# A nanobody interface on a Bacillaceae helix-turn-helix regulator

The surface this nanobody covers is a patch of nonpolar and aromatic side chains, bordered by charged residues and a loop with accessible backbone. It belongs to a helix-turn-helix transcriptional regulator from Bacillaceae, and the sequence used may be just one domain of that protein. All structures and binding outcomes here come from computation, not from experiment.

Target sequence: MIFGKELKETRRNHTLVMIMKSKIDEIIKLKGYKKKYVAEKIGVSANQLSNWITGKNYPTLDKAFKLAELLGVSVEDLYEKNEGQP

Starting nanobody: QVQLVESGGGSVQPGGSLRLSCVVSGYSVYYLPMGWFRQVPGKGLEWVSGILGMFDLTYYADSVKGRFTISQDNAKNTVYLQMNSLKPEDTAMYYCAANLTLNPLSEDYDYWGKGTQVTVSS

Here is the predicted structure of the unmutated complex.
Amino acid sequence: MIFGKELKETRRNHTLVMIMKSKIDEIIKLKGYKKKYVAEKIGVSANQLSNWITGKNYPTLDKAFKLAELLGVSVEDLYEKNEGQP
Amino acid sequence: QVQLVESGGGSVQPGGSLRLSCVVSGYSVYYLPMGWFRQVPGKGLEWVSGILGMFDLTYYADSVKGRFTISQDNAKNTVYLQMNSLKPEDTAMYYCAANLTLNPLSEDYDYWGKGTQVTVSS
Repeated sequence: MIFGKELKETRRNHTLVMIMKSKIDEIIKLKGYKKKYVAEKIGVSANQLSNWITGKNYPTLDKAFKLAELLGVSVEDLYEKNEGQP
Repeated sequence: QVQLVESGGGSVQPGGSLRLSCVVSGYSVYYLPMGWFRQVPGKGLEWVSGILGMFDLTYYADSVKGRFTISQDNAKNTVYLQMNSLKPEDTAMYYCAANLTLNPLSEDYDYWGKGTQVTVSS
């Protein structure tokens, strides 16, 4: 529970997207899976998975672990730092 | 399930230092987006700093950059906030918070400590 929000938090979300790039789509393609299949197996909608892929939002930790297990990678592998911003 | 216990608050003169600790149980801090927030009575909650250990990410509000350092000790499952060059305006109740969503910049953190008071005055 949070006691109100500050507008500067929106700016930080944009910066985080710039420094934490999703690798989920790349890994799905490398493993030969379809996005619909992946979404079904981990119990989320195709739209939810698409939002994670584009960085519009992020998975919960339990979904991130399920996704990593299905894809045969570690949770750390699902993201990387973006170049160009310290 | 996840519990957060802050400590290390107290009273200090301007220019002084304090180190806050947040002991986490029920989840590994390595995977867990963690942050520090603060609140002055009668004012809104202000985000201070965040950490996500598995990506070695730390970040700070502009008001504390260069003075505060967030860190963690995975063996003790503890997050720290080292506060240097303290100013009267840093006086607040400080809360550590944890998010079960991999978005450490979110204001919708899932678990909160009870807070530890920091008072900076002569």

In the starting model, all three binding loops reach the target. CDR1 lies against target Leu61, Phe65 and Glu76, while CDR2 covers target Met20, Val75, Glu76, Tyr79 and Lys81. CDR3 pairs its backbone with target Pro59 and Leu61, then continues along the helix that carries target Glu9, Arg12 and Leu16.

Each mutant is built from and compared with the baseline, the best design up to that point. Residues belong to the nanobody unless they are marked as the target's.

## CDR3 and CDR2 across the central patch

Replacing Thr101 with Phe and Asp108 with Arg, both in CDR3, makes predicted binding much weaker. Thr101 rests against target Tyr58, whereas Phe101 meets target Thr60. Asp108 only grazes target Lys5, and Arg108 lies against target Ile2. The nanobody shifts, losing the contacts of Trp47 with target Arg12 and Pro104 with target Leu16, along with the backbone hydrogen bond from Asp56 to target Lys81. The added bulk, the charge reversal or both could be responsible.

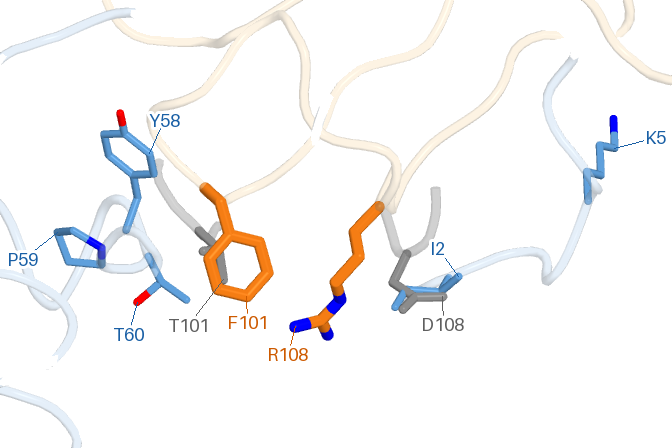
Thr101 to Phe and Asp108 to Arg, with old side chains in gray, new ones in orange, and target Ile2, Lys5, Tyr58, Pro59 and Thr60 in blue. Throughout, dashed lines are the polar contacts of just the one model drawn; some don't hold up in repeat predictions, and the text doesn't count them.

Phe55 to Gly, in CDR2, is predicted to destabilize the complex severely. The phenyl ring sits against target Met20, Glu76 and Tyr79, and without it the nanobody cannot be placed reliably. Glycine offers no side chain to bury and makes a loop more flexible, so this part of the surface probably needs to be filled.

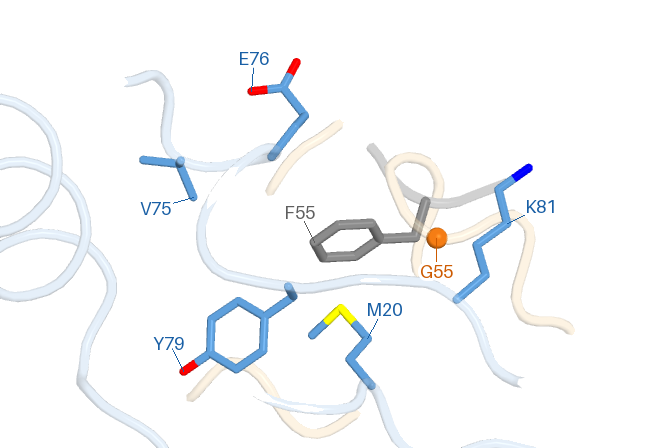
Phe55 to Gly, with target Met20, Val75, Glu76, Tyr79 and Lys81.

For Leu102 to Thr, in CDR3, the predicted effect is strongly negative. Leu102 forms a backbone-to-backbone hydrogen bond with target Pro59 and sets its side chain against target Leu61 and Tyr79. The mutant has no dependable bound model. Threonine is shorter, polar and branched next to the backbone, which plausibly makes it a poor match for these neighbors.

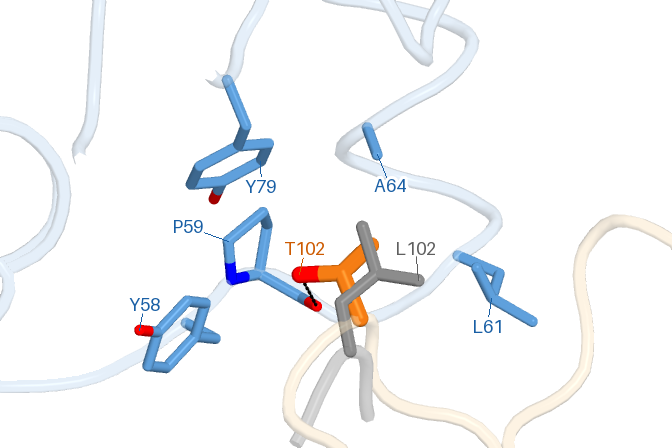
Leu102 to Thr, among target Tyr58, Pro59, Leu61, Ala64 and Tyr79.

Next door, Thr101 to Val is predicted to be neutral, and the baseline keeps threonine. Both side chains lean on target Tyr58. Valine has nearly the same shape, with a methyl in place of the hydroxyl, so the hydroxyl appears to contribute little.

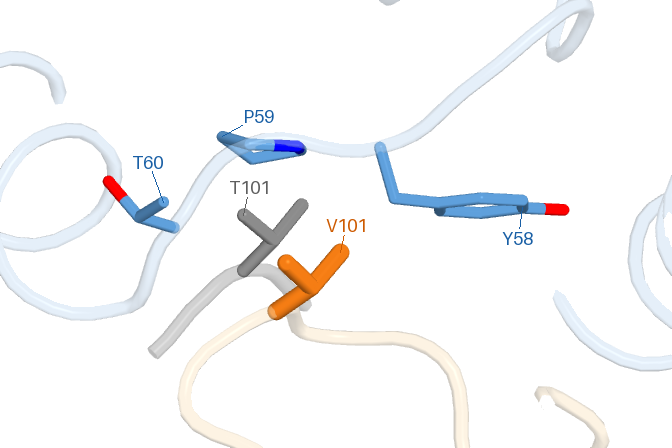
Thr101 to Val, beside target Tyr58, Pro59 and Thr60.

The CDR3 pair Asn99 to Tyr and Leu102 to Phe is expected to hurt badly. In the baseline, Asn99 just brushes target Leu61, while Leu102 fits against that same residue and target Tyr79. No convincing arrangement of the complex emerges for the mutant. Two new rings may crowd the stretch where the backbones pair, although their separate effects are unknown.

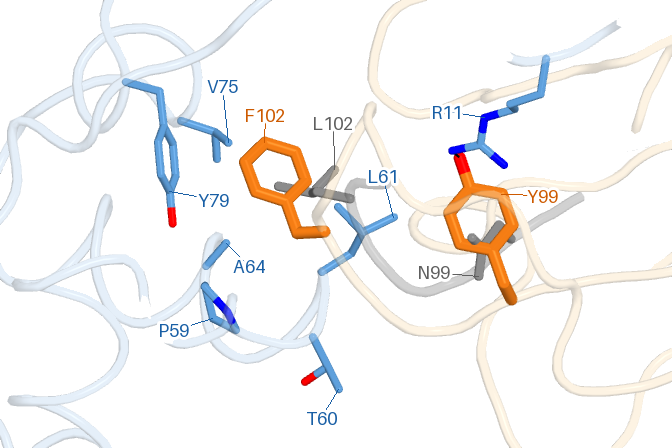
Asn99 to Tyr and Leu102 to Phe, with target residues including Pro59, Leu61, Ala64 and Tyr79.

## Position 55 and the rim of the site

With Phe55 to Leu in CDR2 and Asp108 to Asn in CDR3, predicted binding is stronger, and this mutant becomes the baseline. Leu55 keeps the ring's contacts with target Met20, Glu76 and Tyr79. Position 108 stays peripheral, skimming target Glu9 instead of target Lys5. Framework Tyr95 gains a contact with target Ile2, and Leu105 loses one with target Arg12. Leucine may fit more easily, or removing a negative charge near target Glu9 may help; the contacts do not settle which replacement matters.

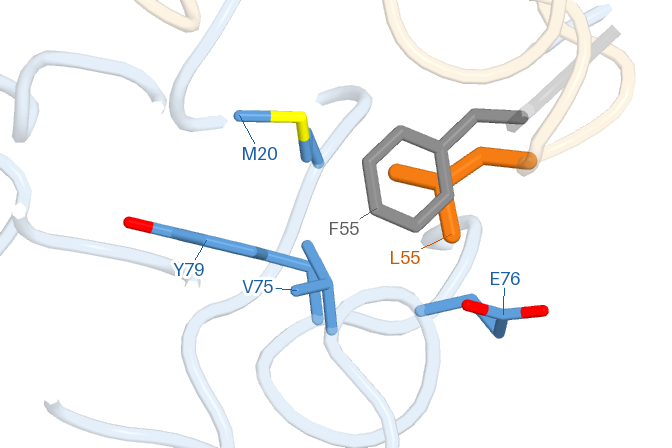
Phe55 to Leu, against target Met20, Val75, Glu76 and Tyr79.

Combining Tyr31 to Phe in CDR1 with Leu55 to Trp is predicted to be highly deleterious. Phe31 still touches target Phe65. Trp55 retains the leucine's partners and adds hydrogen bonds to the backbone of target Glu76 and Tyr79. However, the nanobody moves, parting Leu102 from target Tyr79 and Tyr95 from target Ile2. The large indole may gain its contacts at the expense of CDR3, though a cost at position 31 cannot be excluded.

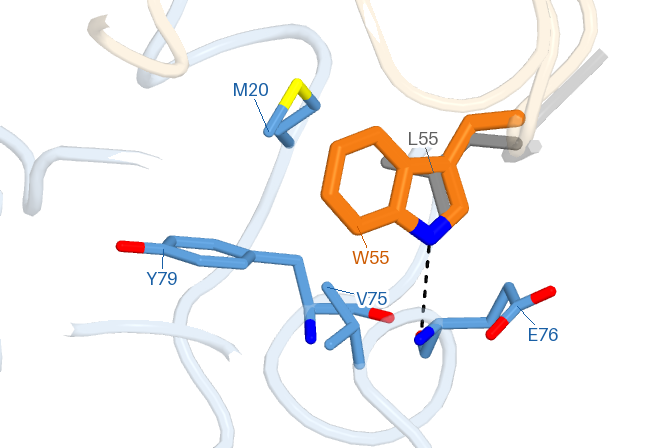
Leu55 to Trp, with target Met20, Val75, Glu76 and Tyr79.

Leu105 to Gln and Glu107 to Val, made together in CDR3, leave predicted binding about the same and are not kept. Leu105 lies on target Thr15 and Leu16, whereas Gln105 touches target Ile19 and hydrogen-bonds to the backbone of target Val17. Position 107 trades a salt bridge with target Arg12 and a contact with target Leu7 for one with target Phe3. Pro104 also reaches target Ile19, and Tyr95 leaves target Ile2. This rim seems to accept alternative sets of contacts, with gains perhaps offsetting losses.

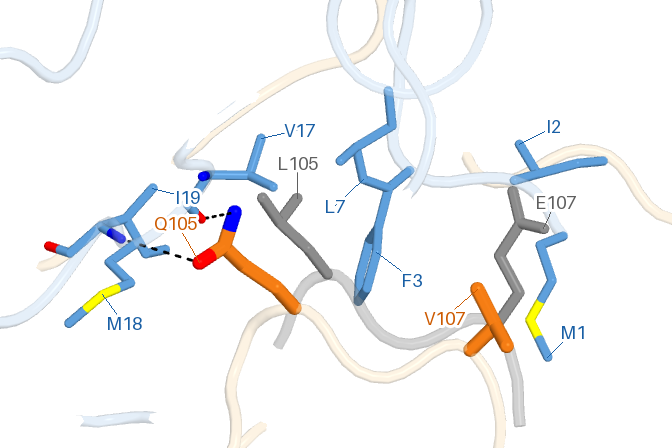
Leu105 to Gln and Glu107 to Val, with target residues including Phe3, Leu7, Val17 and Ile19.

Predicted binding is far weaker when CDR2 takes both Leu55 to Trp and Leu57 to His. Trp55 again bonds to the backbone of target Glu76 and Tyr79, this time touching target Lys81 rather than Met20. Leu57 rests on target Ile19 and Lys81, while His57 meets target Met20 and Asn82 and bonds to the backbone of target Glu80 and Asn82. Asp56 loses its hydrogen bond to target Lys81, and Leu102 again separates from target Tyr79. Polar groups must shed water to form new bonds, which may be why these fail to repay the losses.

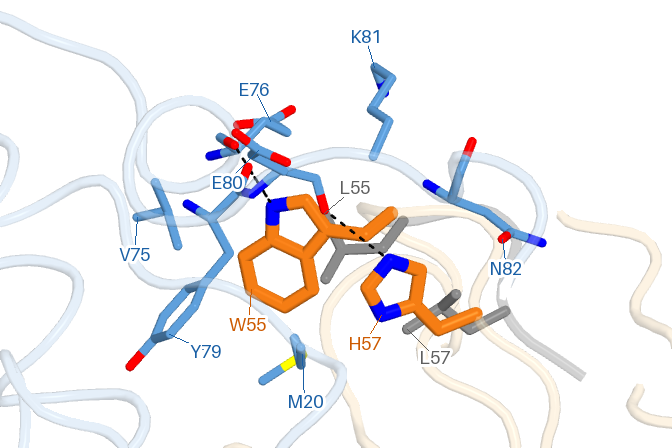
Leu55 to Trp and Leu57 to His, with target residues including Met20, Glu76, Tyr79, Glu80, Lys81 and Asn82.

Leu55 to His, paired with Glu107 to Met, has a large negative predicted effect. His55 keeps the leucine's contacts, adds target Glu80, and makes the same backbone bonds as tryptophan. Met107 gives up the salt bridge to target Arg12 and scarcely reaches target Leu7 and Arg11. Some packing appears elsewhere, including Leu52 on target Met20, but the losses include the Asp56 bond to target Lys81 and the Leu105 contact with target Leu16. Either replacement could carry the cost, yet once more extra hydrogen bonds at position 55 bring no net gain.

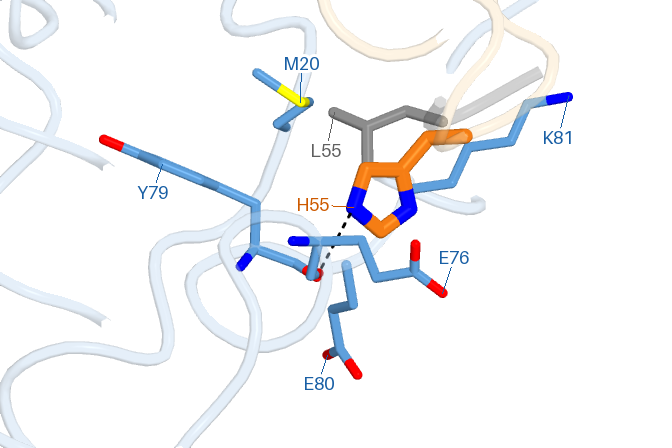
Leu55 to His, beside target Met20, Glu76, Tyr79, Glu80 and Lys81.

## CDR1 and the flank of CDR2

In CDR1, Tyr31 to Trp has essentially no predicted effect, so tyrosine stays. Where Tyr31 touches target Phe65, the larger ring also spreads over target Leu61, Val75 and Glu76. Meanwhile Leu102 loses target Tyr79 and Tyr95 loses target Ile2. There seems to be room for tryptophan, but its wider reach may simply displace other packing.

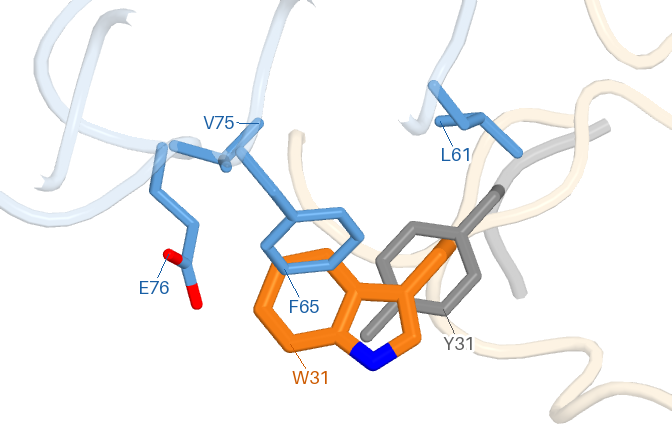
Tyr31 to Trp, with target Leu61, Phe65, Val75 and Glu76.

Thr58 to Glu, at the end of CDR2, is expected neither to help nor to hurt and is not carried forward. Thr58 has a backbone hydrogen bond to target Gln85, near the end of the target chain, whereas Glu58 finds no lasting partner. The Tyr95 contact with target Ile2 also disappears, suggesting that neither interaction is worth much.

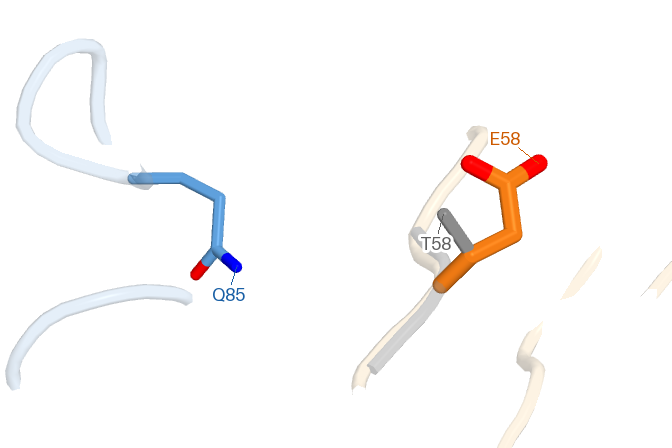
Thr58 to Glu, shown with target Gln85.

At the same position, Thr58 to Asn is predicted to be neutral, leaving the baseline unchanged. Asn58 likewise has no persistent contact, and Tyr95 again leaves target Ile2. Asp56 gains a salt bridge with target Lys81, and Leu105 gains packing and a backbone hydrogen bond with target Arg12, without any clear benefit. Taken together, the two mutants suggest that position 58 bears little of the load.

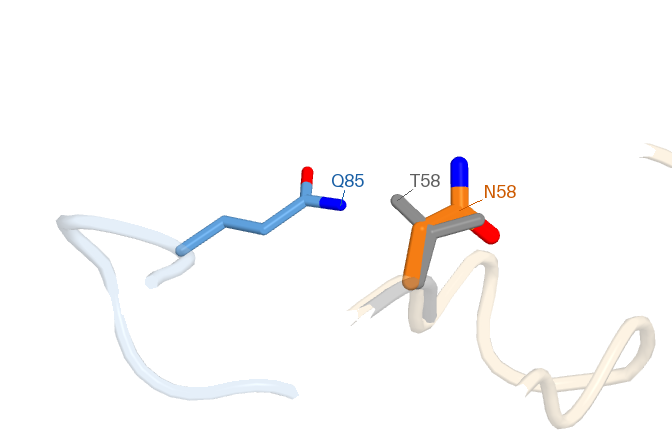
Thr58 to Asn, shown with target Gln85.

## Where CDR2 and CDR3 meet the target's helices

Leu55 to Phe, which restores the starting residue, together with Asn103 to Gly in CDR3, is predicted to destabilize the complex greatly. Phe55 covers the same residues as leucine, plus target Lys81. Asn103 hydrogen-bonds to target Asn13 and lies against target Leu16 and Tyr58, while Gly103 makes only glancing contact with target Met20 and Tyr58. Leu52, Tyr59 and Pro104 pick up packing, but Asp56 loses its bond to target Lys81. Removing the asparagine is a plausible cause, although the return of the ring may contribute.

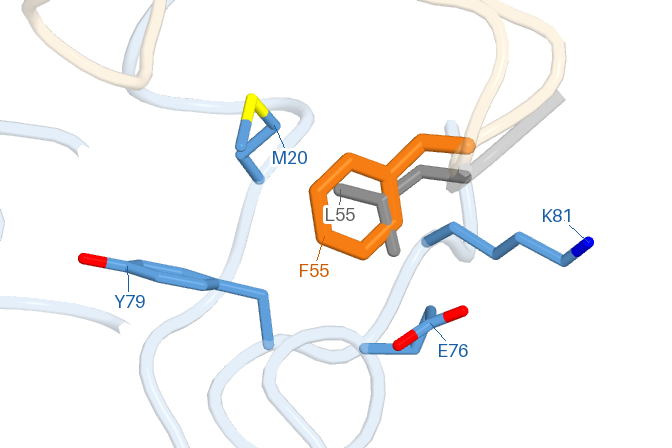
Leu55 to Phe, with target Met20, Glu76, Tyr79 and Lys81.

For Leu57 to Tyr in CDR2 with Leu102 to Met in CDR3, predicted binding is weaker. Position 57 moves from target Ile19 and Lys81 to target Met20 and Asn82, and bonds to the backbone of target Glu80. Met102 preserves the bond to target Pro59 and the packing on target Leu61 and Tyr79, and extends to target Ala64. The nanobody settles differently, with new contacts from Leu45, Leu52 and Leu105. These contacts do not readily explain the decline. It is milder than in the mutants with threonine or phenylalanine at 102, perhaps because methionine mimics leucine better.

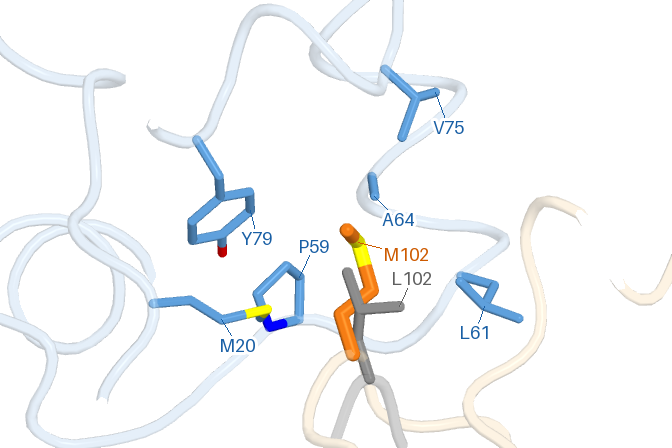
Leu102 to Met, among target Met20, Pro59, Leu61, Ala64, Val75 and Tyr79.

The mutant carrying Met54 to Ile in CDR2 and Leu100 to Ala in CDR3 is predicted to bind much more weakly. Met54 lies across target Val75 and Glu76, and Leu100 pairs its backbone with that of target Leu61. The mutant's position on the target is too uncertain to read contacts from. Alanine could in principle keep the backbone bond, so the cause may be lost side-chain support for CDR3, awkward branching at position 54, or both.

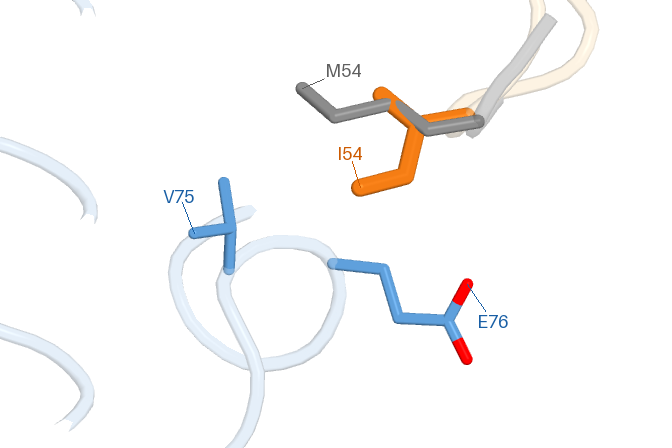
Met54 to Ile, beside target Val75 and Glu76.

Met54 to Phe, made alone, is predicted to be beneficial and joins the baseline. Phe54 touches the same target residues, Val75 and Glu76. Around it, Tyr31 gains packing and a hydrogen bond with target Glu76 and Leu55 reaches target Glu80, while Tyr95 leaves target Ile2. A flat, rigid ring may cover this helical surface better than flexible methionine and help its neighbors settle.

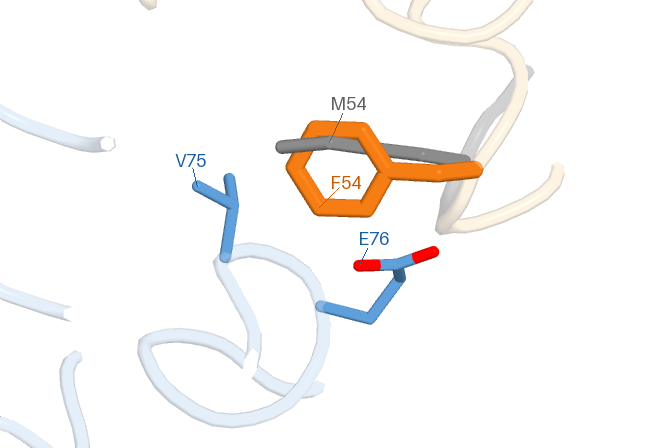
Met54 to Phe, beside target Val75 and Glu76.

Phe54 to Ile with Asn103 to Gly is expected to hurt a great deal, and neither is kept. Ile54 still touches target Val75 and Glu76, but Gly103 forfeits the bond to target Asn13 and the packing on target Leu16, only skimming target Met20 and Tyr58. The nanobody shifts: Pro104 meets target Tyr58, while Tyr31 lets go of target Glu76 and Trp47 of target Arg12. Each replacement also occurs in another strongly disfavored pair, but neither is tested alone.

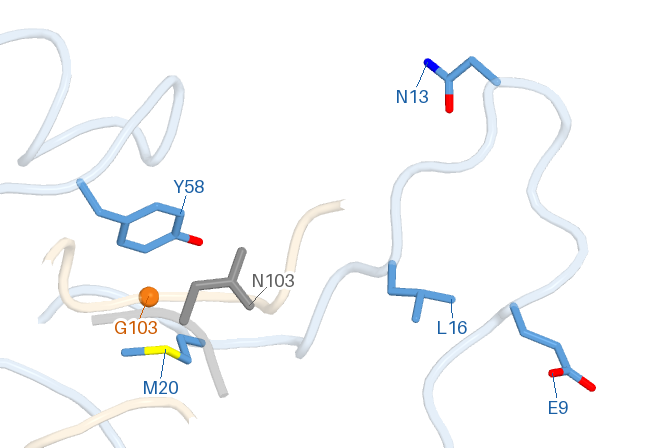
Asn103 to Gly, with target Glu9, Asn13, Leu16, Met20 and Tyr58.

## The whole interface

The best design overall carries Met54 to Phe, Phe55 to Leu and Asp108 to Asn. Its predicted binding is much stronger than that of the starting nanobody, and its interface is modelled with confidence.

Final nanobody: QVQLVESGGGSVQPGGSLRLSCVVSGYSVYYLPMGWFRQVPGKGLEWVSGILGFLDLTYYADSVKGRFTISQDNAKNTVYLQMNSLKPEDTAMYYCAANLTLNPLSENYDYWGKGTQVTVSS

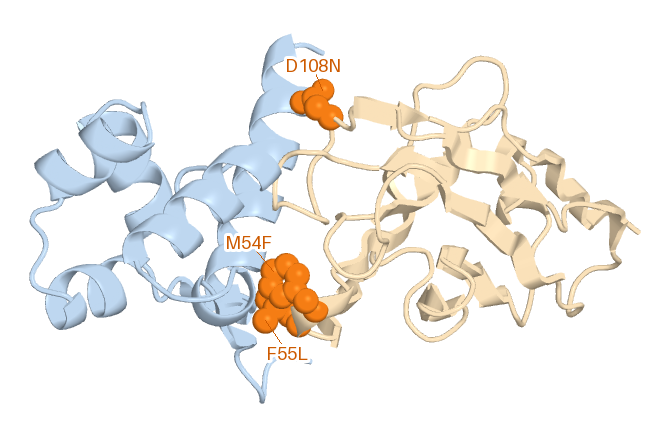
The whole final complex, with the target in pale blue, the nanobody in pale orange, and the side chains that differ from the start as orange spheres.

The predictions favor well-fitted nonpolar side chains in CDR2. Phenylalanine is preferred at position 54, over target Val75 and Glu76. Position 55 needs a side chain against target Met20 and Tyr79, and the best designs have leucine there. Glycine at 55 is strongly disfavored, as is every pair containing tryptophan or histidine at that position, despite their added hydrogen bonds. Nearby, the favored designs retain Leu57, the backbone bond from Asp56 to target Lys81, and an aromatic residue at 31 against target Phe65.

In CDR3, the predictions favor keeping the backbones of Leu100 and Leu102 paired with target Leu61 and Pro59. They also favor leucine at 102 against target Leu61 and Tyr79, a small branched residue at 101 beside target Tyr58, and probably asparagine at 103 for its bond to target Asn13. Nanobody positions 58, 105 and 107 tolerate some variation. The changes to avoid are those that strip side chains from the central contacts or add bulk that displaces the CDR3 packing, even when the new residue appears to make more contacts.